Substitutions in an antibody Fv against a HalOD1 output domain-containing protein

The target, a HalOD1 output domain-containing protein from Natronomonas: MGDSVLTRSGGTDSLTTSLILEIAEEEGVDPIELSPPLNTVIDLDGLKALFCDSKDGFVRVEFTYAGHLITIEGDENVHIEVA

The starting Fv, numbered sequentially along each chain: VH: QVQLVQSGAEVKKPGSSVKVSCKASGYTITKYSIHWVRQAPGQGLEWIGYISLKHGRIEYNQKFKDKATITADESTNTAYMELSSLRSEDTAVYYCARYNLRNDYWGQGTLVTVSS VL: DIQMTQSPSTLSASVGDRVTITCSASSSDTIVHWYQQKPGKAPKLLIYTASRLASGVPARFSGSGSGTEFTLTISSLQPDDFATYYCHQALSLPRTFGQGTKVEVK

This is the structural model for those sequences.
């Protein structure tokens, strides 16, 4: 079970990198081996816009990738869970 | 206990080919991918490609797509890389590596020298 | 391809010095590792994912950075640390390395 917590002020690179690392850790592989490319399954710019701008509202996104259920949610702190 | 052992140094003539082996022990090569990296004399490191038997996937750096052929044999727990149409600029040490997130394991390197 | 640019190319230092090596990536969406290599030997992983210490690596090594700028620091250089260091981007194909930084005796 992979979890991580971010602050929204941590920037867009931190969200994408943390998401990829959590998935790779759950898969037991090097991140470069993840397939298909994550950006073909979910709009990464869209995710960044939802979680990494200065808005204060609570947001929750769920999607599946490579057989994992991925949950990204939070307000000031963003929680990433890969199951 | 994880170990990658590569075949010995090769001296080759231009136009020939060479097949470098990388025998894994301490795990089965169906579980983790094997990557190939080269280093020309006095130069930096350059990634060639990988094979994943787990996912049925082989990927190449475009620079090496017409030069290198990566294969694996599960029954001998061995990965291979064949270099074709050798030229002097293919002279390098070639490494195999198993990349994990927290650990990686490298073969000892195989020097391929191409000279006439 | 993500280009990794290291600085400096060569660094002269003495035992006990604090050594800092930098690496700049051409794209902000990357994962950076640091490797040490001694002549005739395979590279050895020091730091993974910018800041995490690999197994068995001494605590005098540390990494930091995010976005496009990354640093490897050796807090007090030891005789065993004279080597060449590479940063490495490990997110996008093809995997790419910086050109290397040789740390040599002053």
């Amino acid at each position: 079970m992979g979890d991580s917590v971010l602050t929204r002020s941590g920037g867009t690179d931190s969200l994408t990198t943390s998401l990829i690392l959590e998935i790779a850790e759950e898969e037991g592989v090097d991140p470069i081996e993840l397939s298909p490319p994550l950006n073909t399954v979910i709009d990464l710019d869209g995710l960044k816009a939802l979680f990494c701008d200065s808005k204060d509202g609570f947001v929750r996104v769920e999607f599946t990738y490579a057989g994992h259920l991925i949950t990204i949610e939070g307000d000031e702190n963003v929680h990433i869970e890969v199951a | 206990q994880v170990q990658l052992v590569q075949s010995g140094a090769e001296v080759k003539k231009p136009g020939s080919s060479v097949k470098v082996s990388c025998k894994a022990s301490g795990y089965t090569i169906t579980k983790y991918s094997i990557h190939w990296v080269r280093q020309a004399p006095g130069q930096g490191l350059e990634w060639i490609g990988y094979i994943s038997l787990k996912h049925g996937r082989i990927e190449y750096n475009q620079k090496f797509k017409d030069k290198a052929t990566i294969t694996a044999d599960e029954s001998t727990n061995t990965a291979y890389m064949e270099l074709s149409s050798l030229r002097s600029e293919d002279t390098a040490v070639y490494y195999c590596a198993r990349y994990n997130l927290r650990n990686d394991y490298w073969g000892q390197g195989t020097l391929v020298t191409v000279s006439s | 391809d993500i280009q990794m640019t290291q600085s400096p190319s060569t660094l002269s230092a003495s035992v006990g010095d604090r050594v800092t090596i930098t690496c700049s990536a051409s794209s902000s969406d990357t994962i950076v590792h640091w490797y040490q290599q001694k002549p005739g030997k395979a590279p050895k992983l020091l730091i993974y994912t910018a800041s995490r210490l690999a197994s068995g690596v001494p605590a005098r090594f540390s990494g930091s950075g995010s976005g496009t700028e990354f640093t490897l620091t050796i807090s007090s250089l030891q005789p065993d640390d004279f080597a060449t260091y590479y940063c490495h981007q490990a997110l996008s194909l093809p995997r790419t390395f910086g050109q290397g930084t040789k740390v040599e005796v002053k």

None of these binders has been made or tested; all structures and binding effects are computed.

1. Heavy serine 33 to lysine with light leucine 93 to phenylalanine is flagged as probably binding more loosely than the running best, here the starting design. Heavy Ser33 in CDR-H1 hydrogen bonds to target Glu33, and light Leu93 in CDR-L3 rests against target Ile32. The mutant cannot be placed reliably on the target. Lysine complements glutamate in charge, but either larger side chain may lack room.

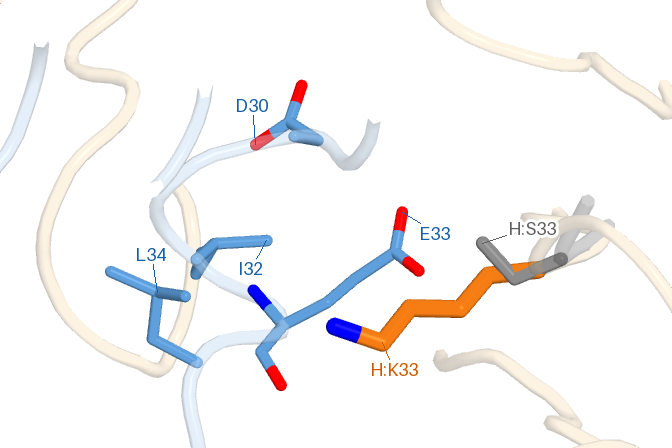
Heavy serine 33 to lysine, overlaid on the earlier pose near target Asp30, Ile32, Glu33 and Leu34, with the old side chain gray, the new one orange and the target blue. Only one of the repeated predictions is pictured each time, with dashes for its possible hydrogen bonds; only those that persist from model to model count as bonds in the text.

2. With light leucine 91 to methionine and light serine 92 to phenylalanine, the mutant seems in the model to bind about as strongly as the running best. Within CDR-L3, Met91 takes over leucine's hydrophobic contact with target Ile20. Phe92, like serine, only grazes target Ile32, so its ring finds little new surface to cover.

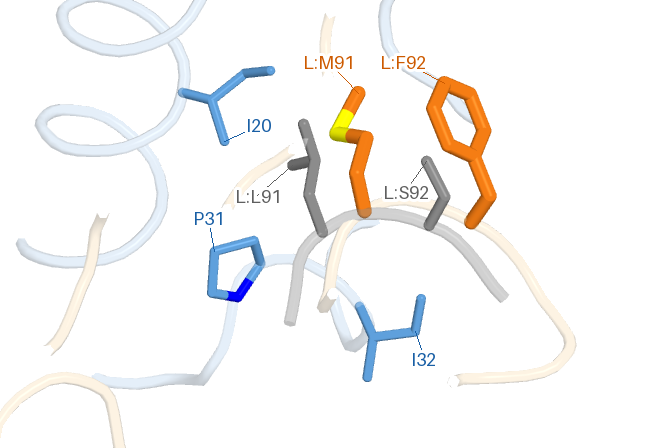
Light leucine 91 to methionine and serine 92 to phenylalanine, with target Ile20, Pro31 and Ile32.

3. The mutant with heavy tyrosine 99 to phenylalanine and light threonine 30 to lysine is expected to bind just as the running best does. Either ring at heavy 99 in CDR-H3 lies against target Asp30, suggesting that the hydroxyl is dispensable. Light 30 in CDR-L1 makes no lasting contact before or after, leaving the new charge without a target partner.

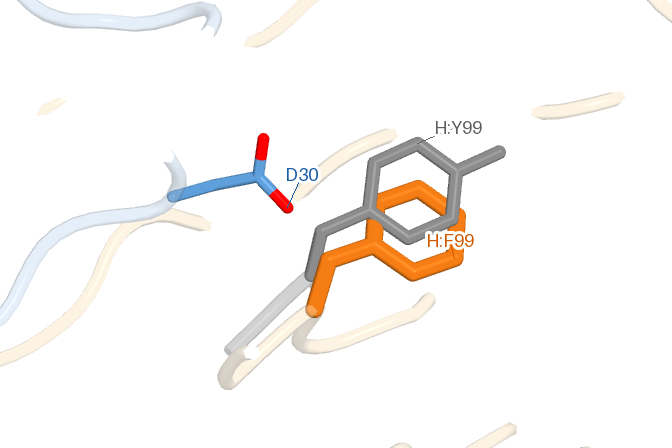
Heavy tyrosine 99 to phenylalanine, beside target Asp30.

4. Compared with the running best, the binder carrying light alanine 90 to serine shows a predicted loss of affinity. Ala90 in CDR-L3 brushes target Asp30, Pro31 and Ile32, and with serine the model finds no dependable pose. Such faint contacts do not explain why one added hydroxyl matters.

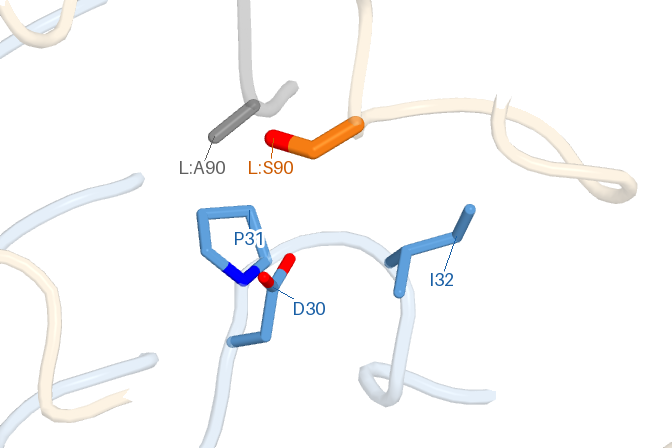
Light alanine 90 to serine, near target Asp30, Pro31 and Ile32.

5. In the presence of heavy serine 33 to alanine and heavy arginine 102 to glutamate, predicted binding appears unaffected. Ala33 packs against target Glu33 in place of the hydrogen bond, and the charge reversal in CDR-H3 removes a salt bridge to target Glu25. New links may compensate: heavy Lys54 pairs with target Glu27, and light His33 hydrogen bonds to target Asp30.

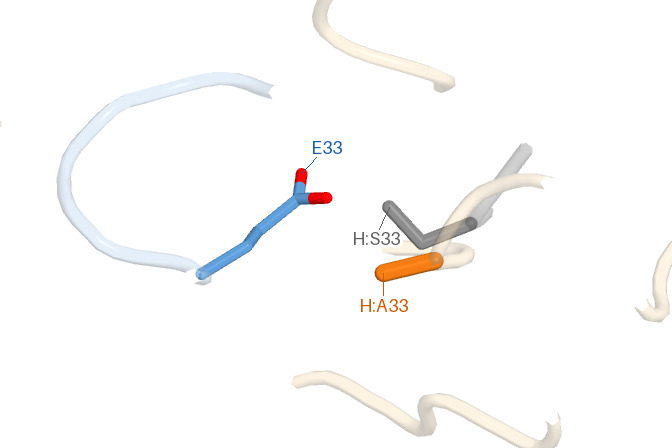
Heavy serine 33 to alanine, beside target Glu33.

6. Given heavy tyrosine 99 to tryptophan and light arginine 95 to serine, modelled affinity will probably increase, and this mutant becomes the running best. Trp99 only skims target Val29, Asp30 and Glu33. Ser95 in CDR-L3 gives up the salt bridge to target Asp30 but still touches Ile32. Meanwhile heavy Ser33 and His35 pack against target Glu33, and heavy Asn100 hydrogen bonds to the backbone of target Gly28. The benefit may come from closer seating of the heavy chain, though neither substitution can be credited alone.

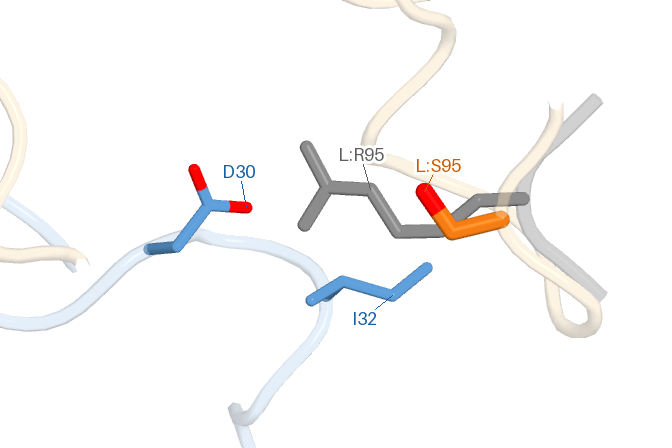
Light arginine 95 to serine, with target Asp30 and Ile32.

7. Heavy serine 33 to alanine with light leucine 91 to phenylalanine is flagged as probably tighter in the model, and both are carried into the new running best. Ala33 loses the hydrogen bond to target Glu33 but keeps the packing. Phe91 stays against helical target Ile20, a nonpolar surface that plausibly suits a broad ring. Heavy Trp99 also settles against target Asp30, and light Asp29 forms a salt bridge with target Lys48. The share of each substitution is unknown.

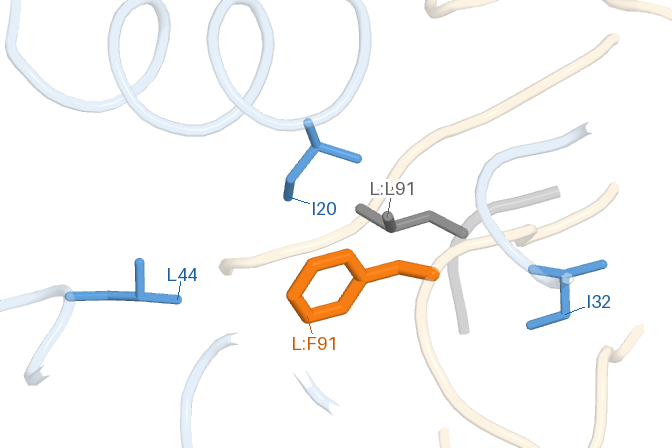
Light leucine 91 to phenylalanine, with target Ile20, Ile32 and Leu44.

8. The light alanine 90 to threonine mutant seems, by prediction, to bind about as strongly as the running best. Thr90 keeps alanine's backbone hydrogen bond with target Ile32 and adds packing and a hydrogen bond to target Asp30. Heavy Tyr32, Lys54 and His55 gain contacts, while heavy Arg57 and light Ser95 lose their packing against target Ser35 and Ile32, respectively. These shifts may cancel, and they leave unclear why threonine is tolerated where serine, in an earlier design, is not.

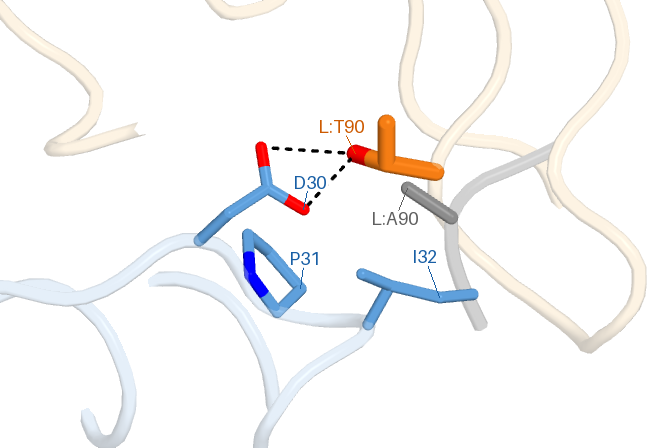
Light alanine 90 to threonine, with target Asp30, Pro31 and Ile32.

9. The heavy alanine 33 to threonine mutant is expected to bind just as the running best does. Threonine leans on target Glu33 as alanine does, and its hydroxyl gains no hydrogen bond to it. The position appears to accept small side chains, polar or not.

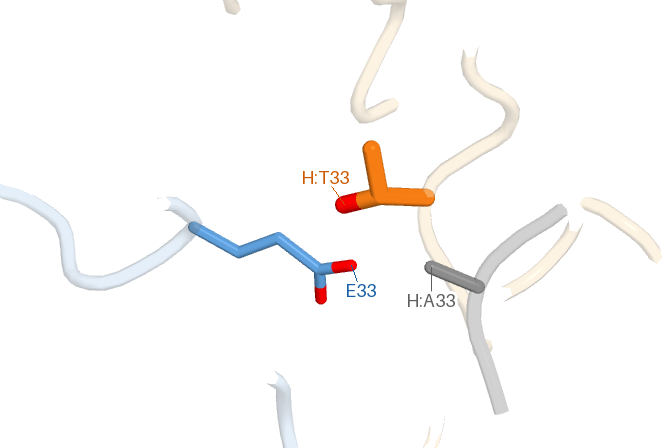
Heavy alanine 33 to threonine, beside target Glu33.

10. Compared with the running best, the binder carrying light isoleucine 31 to threonine shows a predicted gain in affinity, and it takes over as the running best. In CDR-L1, Ile31 touches target Thr17, Ile20 and Pro31, whereas the smaller Thr31 sits against Leu21. Heavy Tyr50 now packs against target Ile32 and hydrogen bonds to its backbone, and heavy His55 replaces Arg57 against target Ser35. Heavy Trp99 and Leu101 lose their packing against target Asp30 and Pro31, respectively. Trimming this side chain may let the whole Fv settle more favorably.

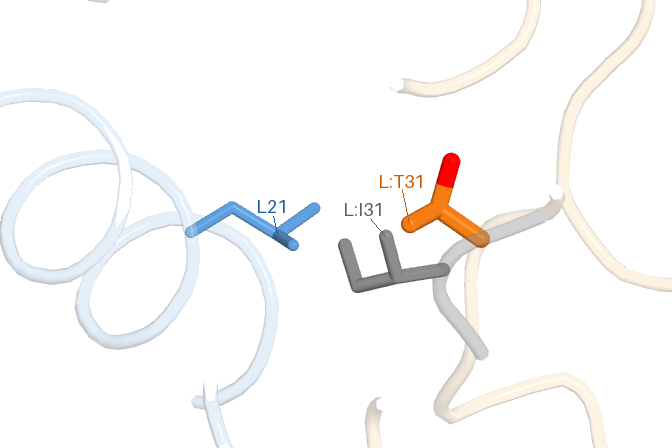
Light isoleucine 31 to threonine near target Leu21, with the old binder overlaid on the new pose.

11. In the presence of light aspartate 29 to glutamine and light alanine 90 to glutamate, predicted binding appears greatly diminished. Asp29 in CDR-L1 hydrogen bonds to target Thr17, despite the like charge of nearby target Asp13, and Ala90 nestles against target Asp30 and Ile32. No trustworthy pose emerges for the mutant. Glutamate would bring bulk and negative charge next to target Asp30, a plausible cause, but Gln29 may also contribute.

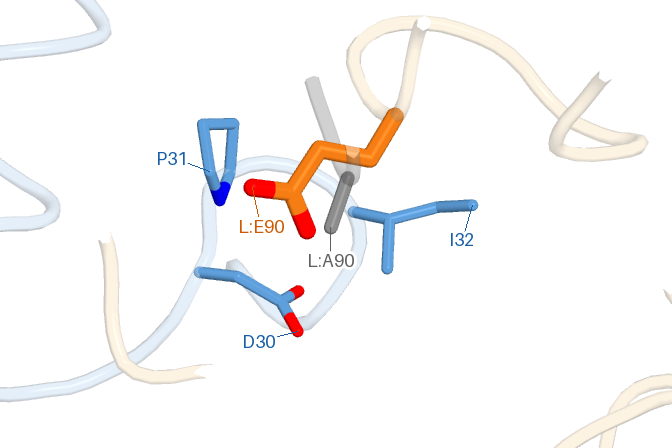
Light alanine 90 to glutamate, near target Asp30, Pro31 and Ile32.

12. Given heavy tyrosine 50 to asparagine and heavy leucine 101 to glycine, modelled affinity will probably fall sharply. Tyr50 in CDR-H2 holds target Ile32, while Leu101 in CDR-H3 covers target Glu25 and the loop residues Gly28, Val29 and Asp30. Neither replacement maintains contact, and new interactions from heavy Tyr32, Ala33 and Lys54 fail to compensate. The combined loss of packing probably matters, and glycine may also make CDR-H3 more flexible.

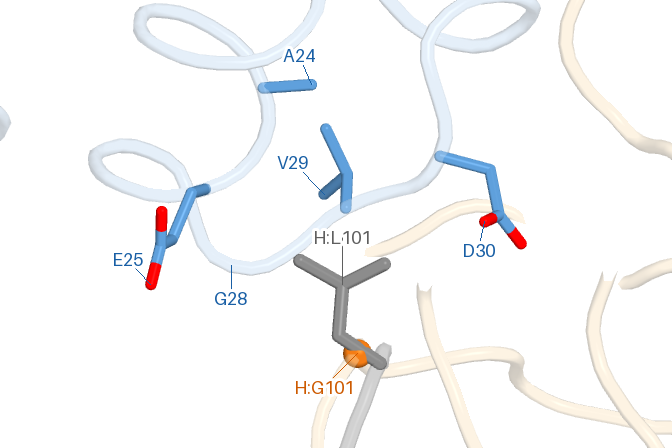
Heavy leucine 101 to glycine, with target Ala24, Glu25, Gly28, Val29 and Asp30.

13. Light threonine 30 to serine with light phenylalanine 91 to tyrosine is flagged as probably indistinguishable from the running best in predicted binding. Light 30 only grazes target Thr17 either way. Tyr91 preserves the ring's packing against target Thr17, Ile20, Leu21 and Pro31 and adds a hydrogen bond to Thr17. That bond may merely repay the cost of removing the hydroxyl from water.

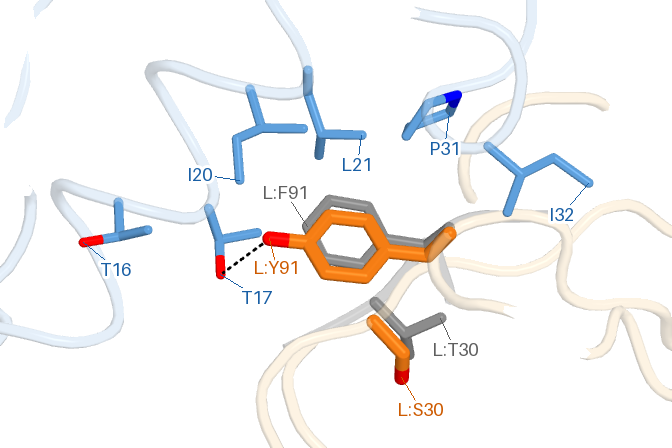
Light phenylalanine 91 to tyrosine and threonine 30 to serine, with target Thr17, Ile20, Leu21 and Pro31.

14. The heavy arginine 57 to leucine mutant seems in the model to bind about as strongly as the running best. Arg57 in CDR-H2 hydrogen bonds to the backbone of target Leu34, whereas leucine just brushes target Ser35. Heavy Lys54 gains a salt bridge to target Glu27. Either the lost bond is worth little or this pairing offsets it.

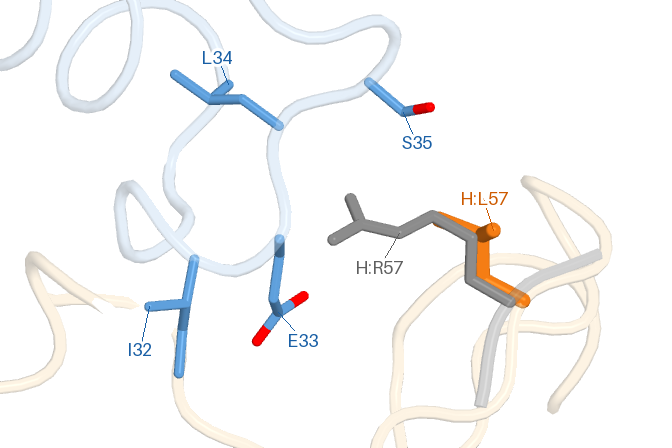
Heavy arginine 57 to leucine, with target Ile32, Glu33, Leu34 and Ser35.

15. The mutant with heavy alanine 33 to lysine and light phenylalanine 91 to isoleucine is expected to bind far less avidly than the running best. Ala33 fits against target Glu33 and Phe91 spans the patch around target Ile20, but the mutant has no reliable pose. Lysine at heavy 33 also accompanies the lost pose in mutant 1, hinting at crowding. However, branched isoleucine may also cover the patch poorly.

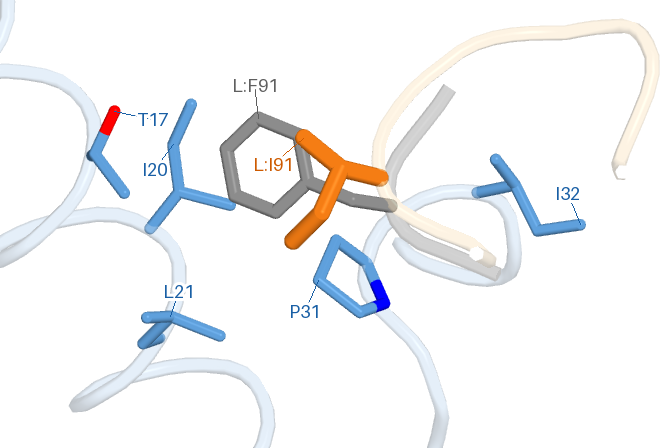
Light phenylalanine 91 to isoleucine, near target Thr17, Ile20, Leu21, Pro31 and Ile32.

16. Compared with the running best, the binder carrying heavy tyrosine 50 to isoleucine and light arginine 52 to asparagine shows no change in predicted affinity. Ile50 packs against target Glu33 instead of Ile32. Heavy Arg57 leaves the backbone of target Leu34 for that of Ile32, perhaps standing in for tyrosine's hydrogen bond. In CDR-L2, Asn52 loses the salt bridge to target Glu25, which therefore looks dispensable here.

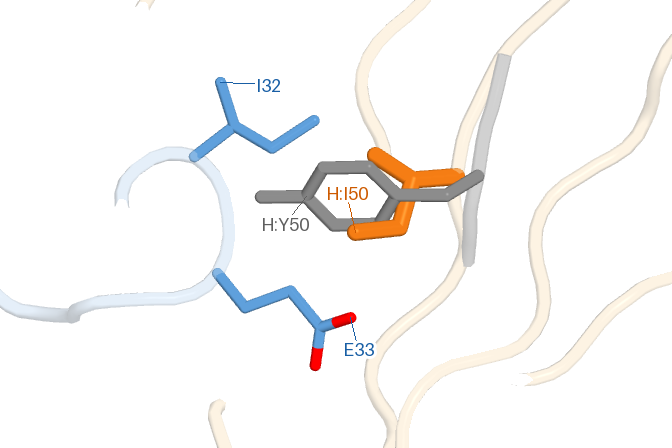
Heavy tyrosine 50 to isoleucine, with target Ile32 and Glu33.

17. In the presence of heavy tyrosine 50 to isoleucine and light alanine 90 to leucine, predicted binding appears greatly diminished. Heavy Ile50 and Arg57 behave as in mutant 16. Light Leu90 keeps alanine's contacts with target Asp30 and Ile32, and light His33 packs against Asp30, but heavy Asn100 loses its bond to the backbone of target Gly28. Since Ile50 is tolerated in mutant 16, leucine is the likelier cause, perhaps because its bulk wedges the target loop away from CDR-H3.

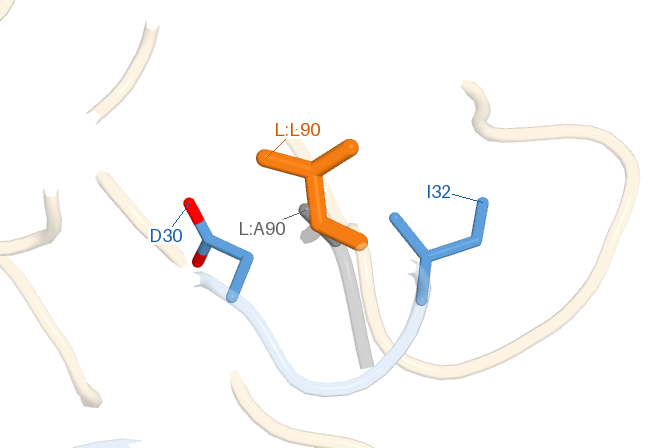
Light alanine 90 to leucine, with target Asp30 and Ile32.

The best design overall is mutant 10, which carries heavy Ala33 and Trp99 and light Thr31, Phe91 and Ser95. It is predicted to bind far better than the starting design, with moderate confidence in the modelled interface.

Its sequence: VH: QVQLVQSGAEVKKPGSSVKVSCKASGYTITKYAIHWVRQAPGQGLEWIGYISLKHGRIEYNQKFKDKATITADESTNTAYMELSSLRSEDTAVYYCARWNLRNDYWGQGTLVTVSS VL: DIQMTQSPSTLSASVGDRVTITCSASSSDTTVHWYQQKPGKAPKLLIYTASRLASGVPARFSGSGSGTEFTLTISSLQPDDFATYYCHQAFSLPSTFGQGTKVEVK

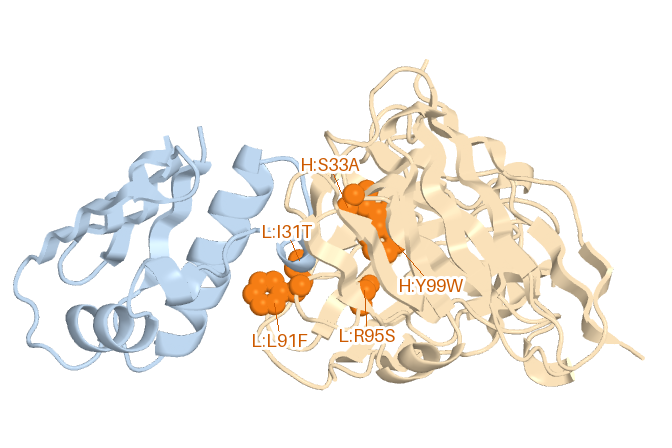
The whole final complex, with the target pale blue, the binder pale orange and the side chains that differ from the start as orange spheres.

The predictions favor a binder that fits closely over the target's Thr17, Ile20 and Leu21 helix face and its stretch from Gly28 to Ser35. They favor phenylalanine or tyrosine at light 91 to cover that face, with threonine preferred to isoleucine beside it at light 31. Heavy Leu101 covers the target loop and heavy Asn100 bonds to its backbone, while light Leu93 and heavy Tyr50 hold target Ile32. Isoleucine can stand in at heavy 50, but shrinking heavy 50 and 101 together to asparagine and glycine is strongly disfavored. Heavy Trp99 and light Ser95 are favored as a pair, apparently through indirect effects.

Two positions appear to need small side chains: alanine or threonine at heavy 33, against target Glu33, and at light 90, against target Asp30 and Ile32. Lysine at heavy 33 and glutamate or leucine at light 90 occur only in poorer mutants, although always with a second substitution, and serine at light 90 is disfavored on its own. Despite the acidic site, salt bridges to target Glu25 and Asp30 can be given up, and extra hydrogen bonds need not help. The predictions reward fit more consistently than added charge.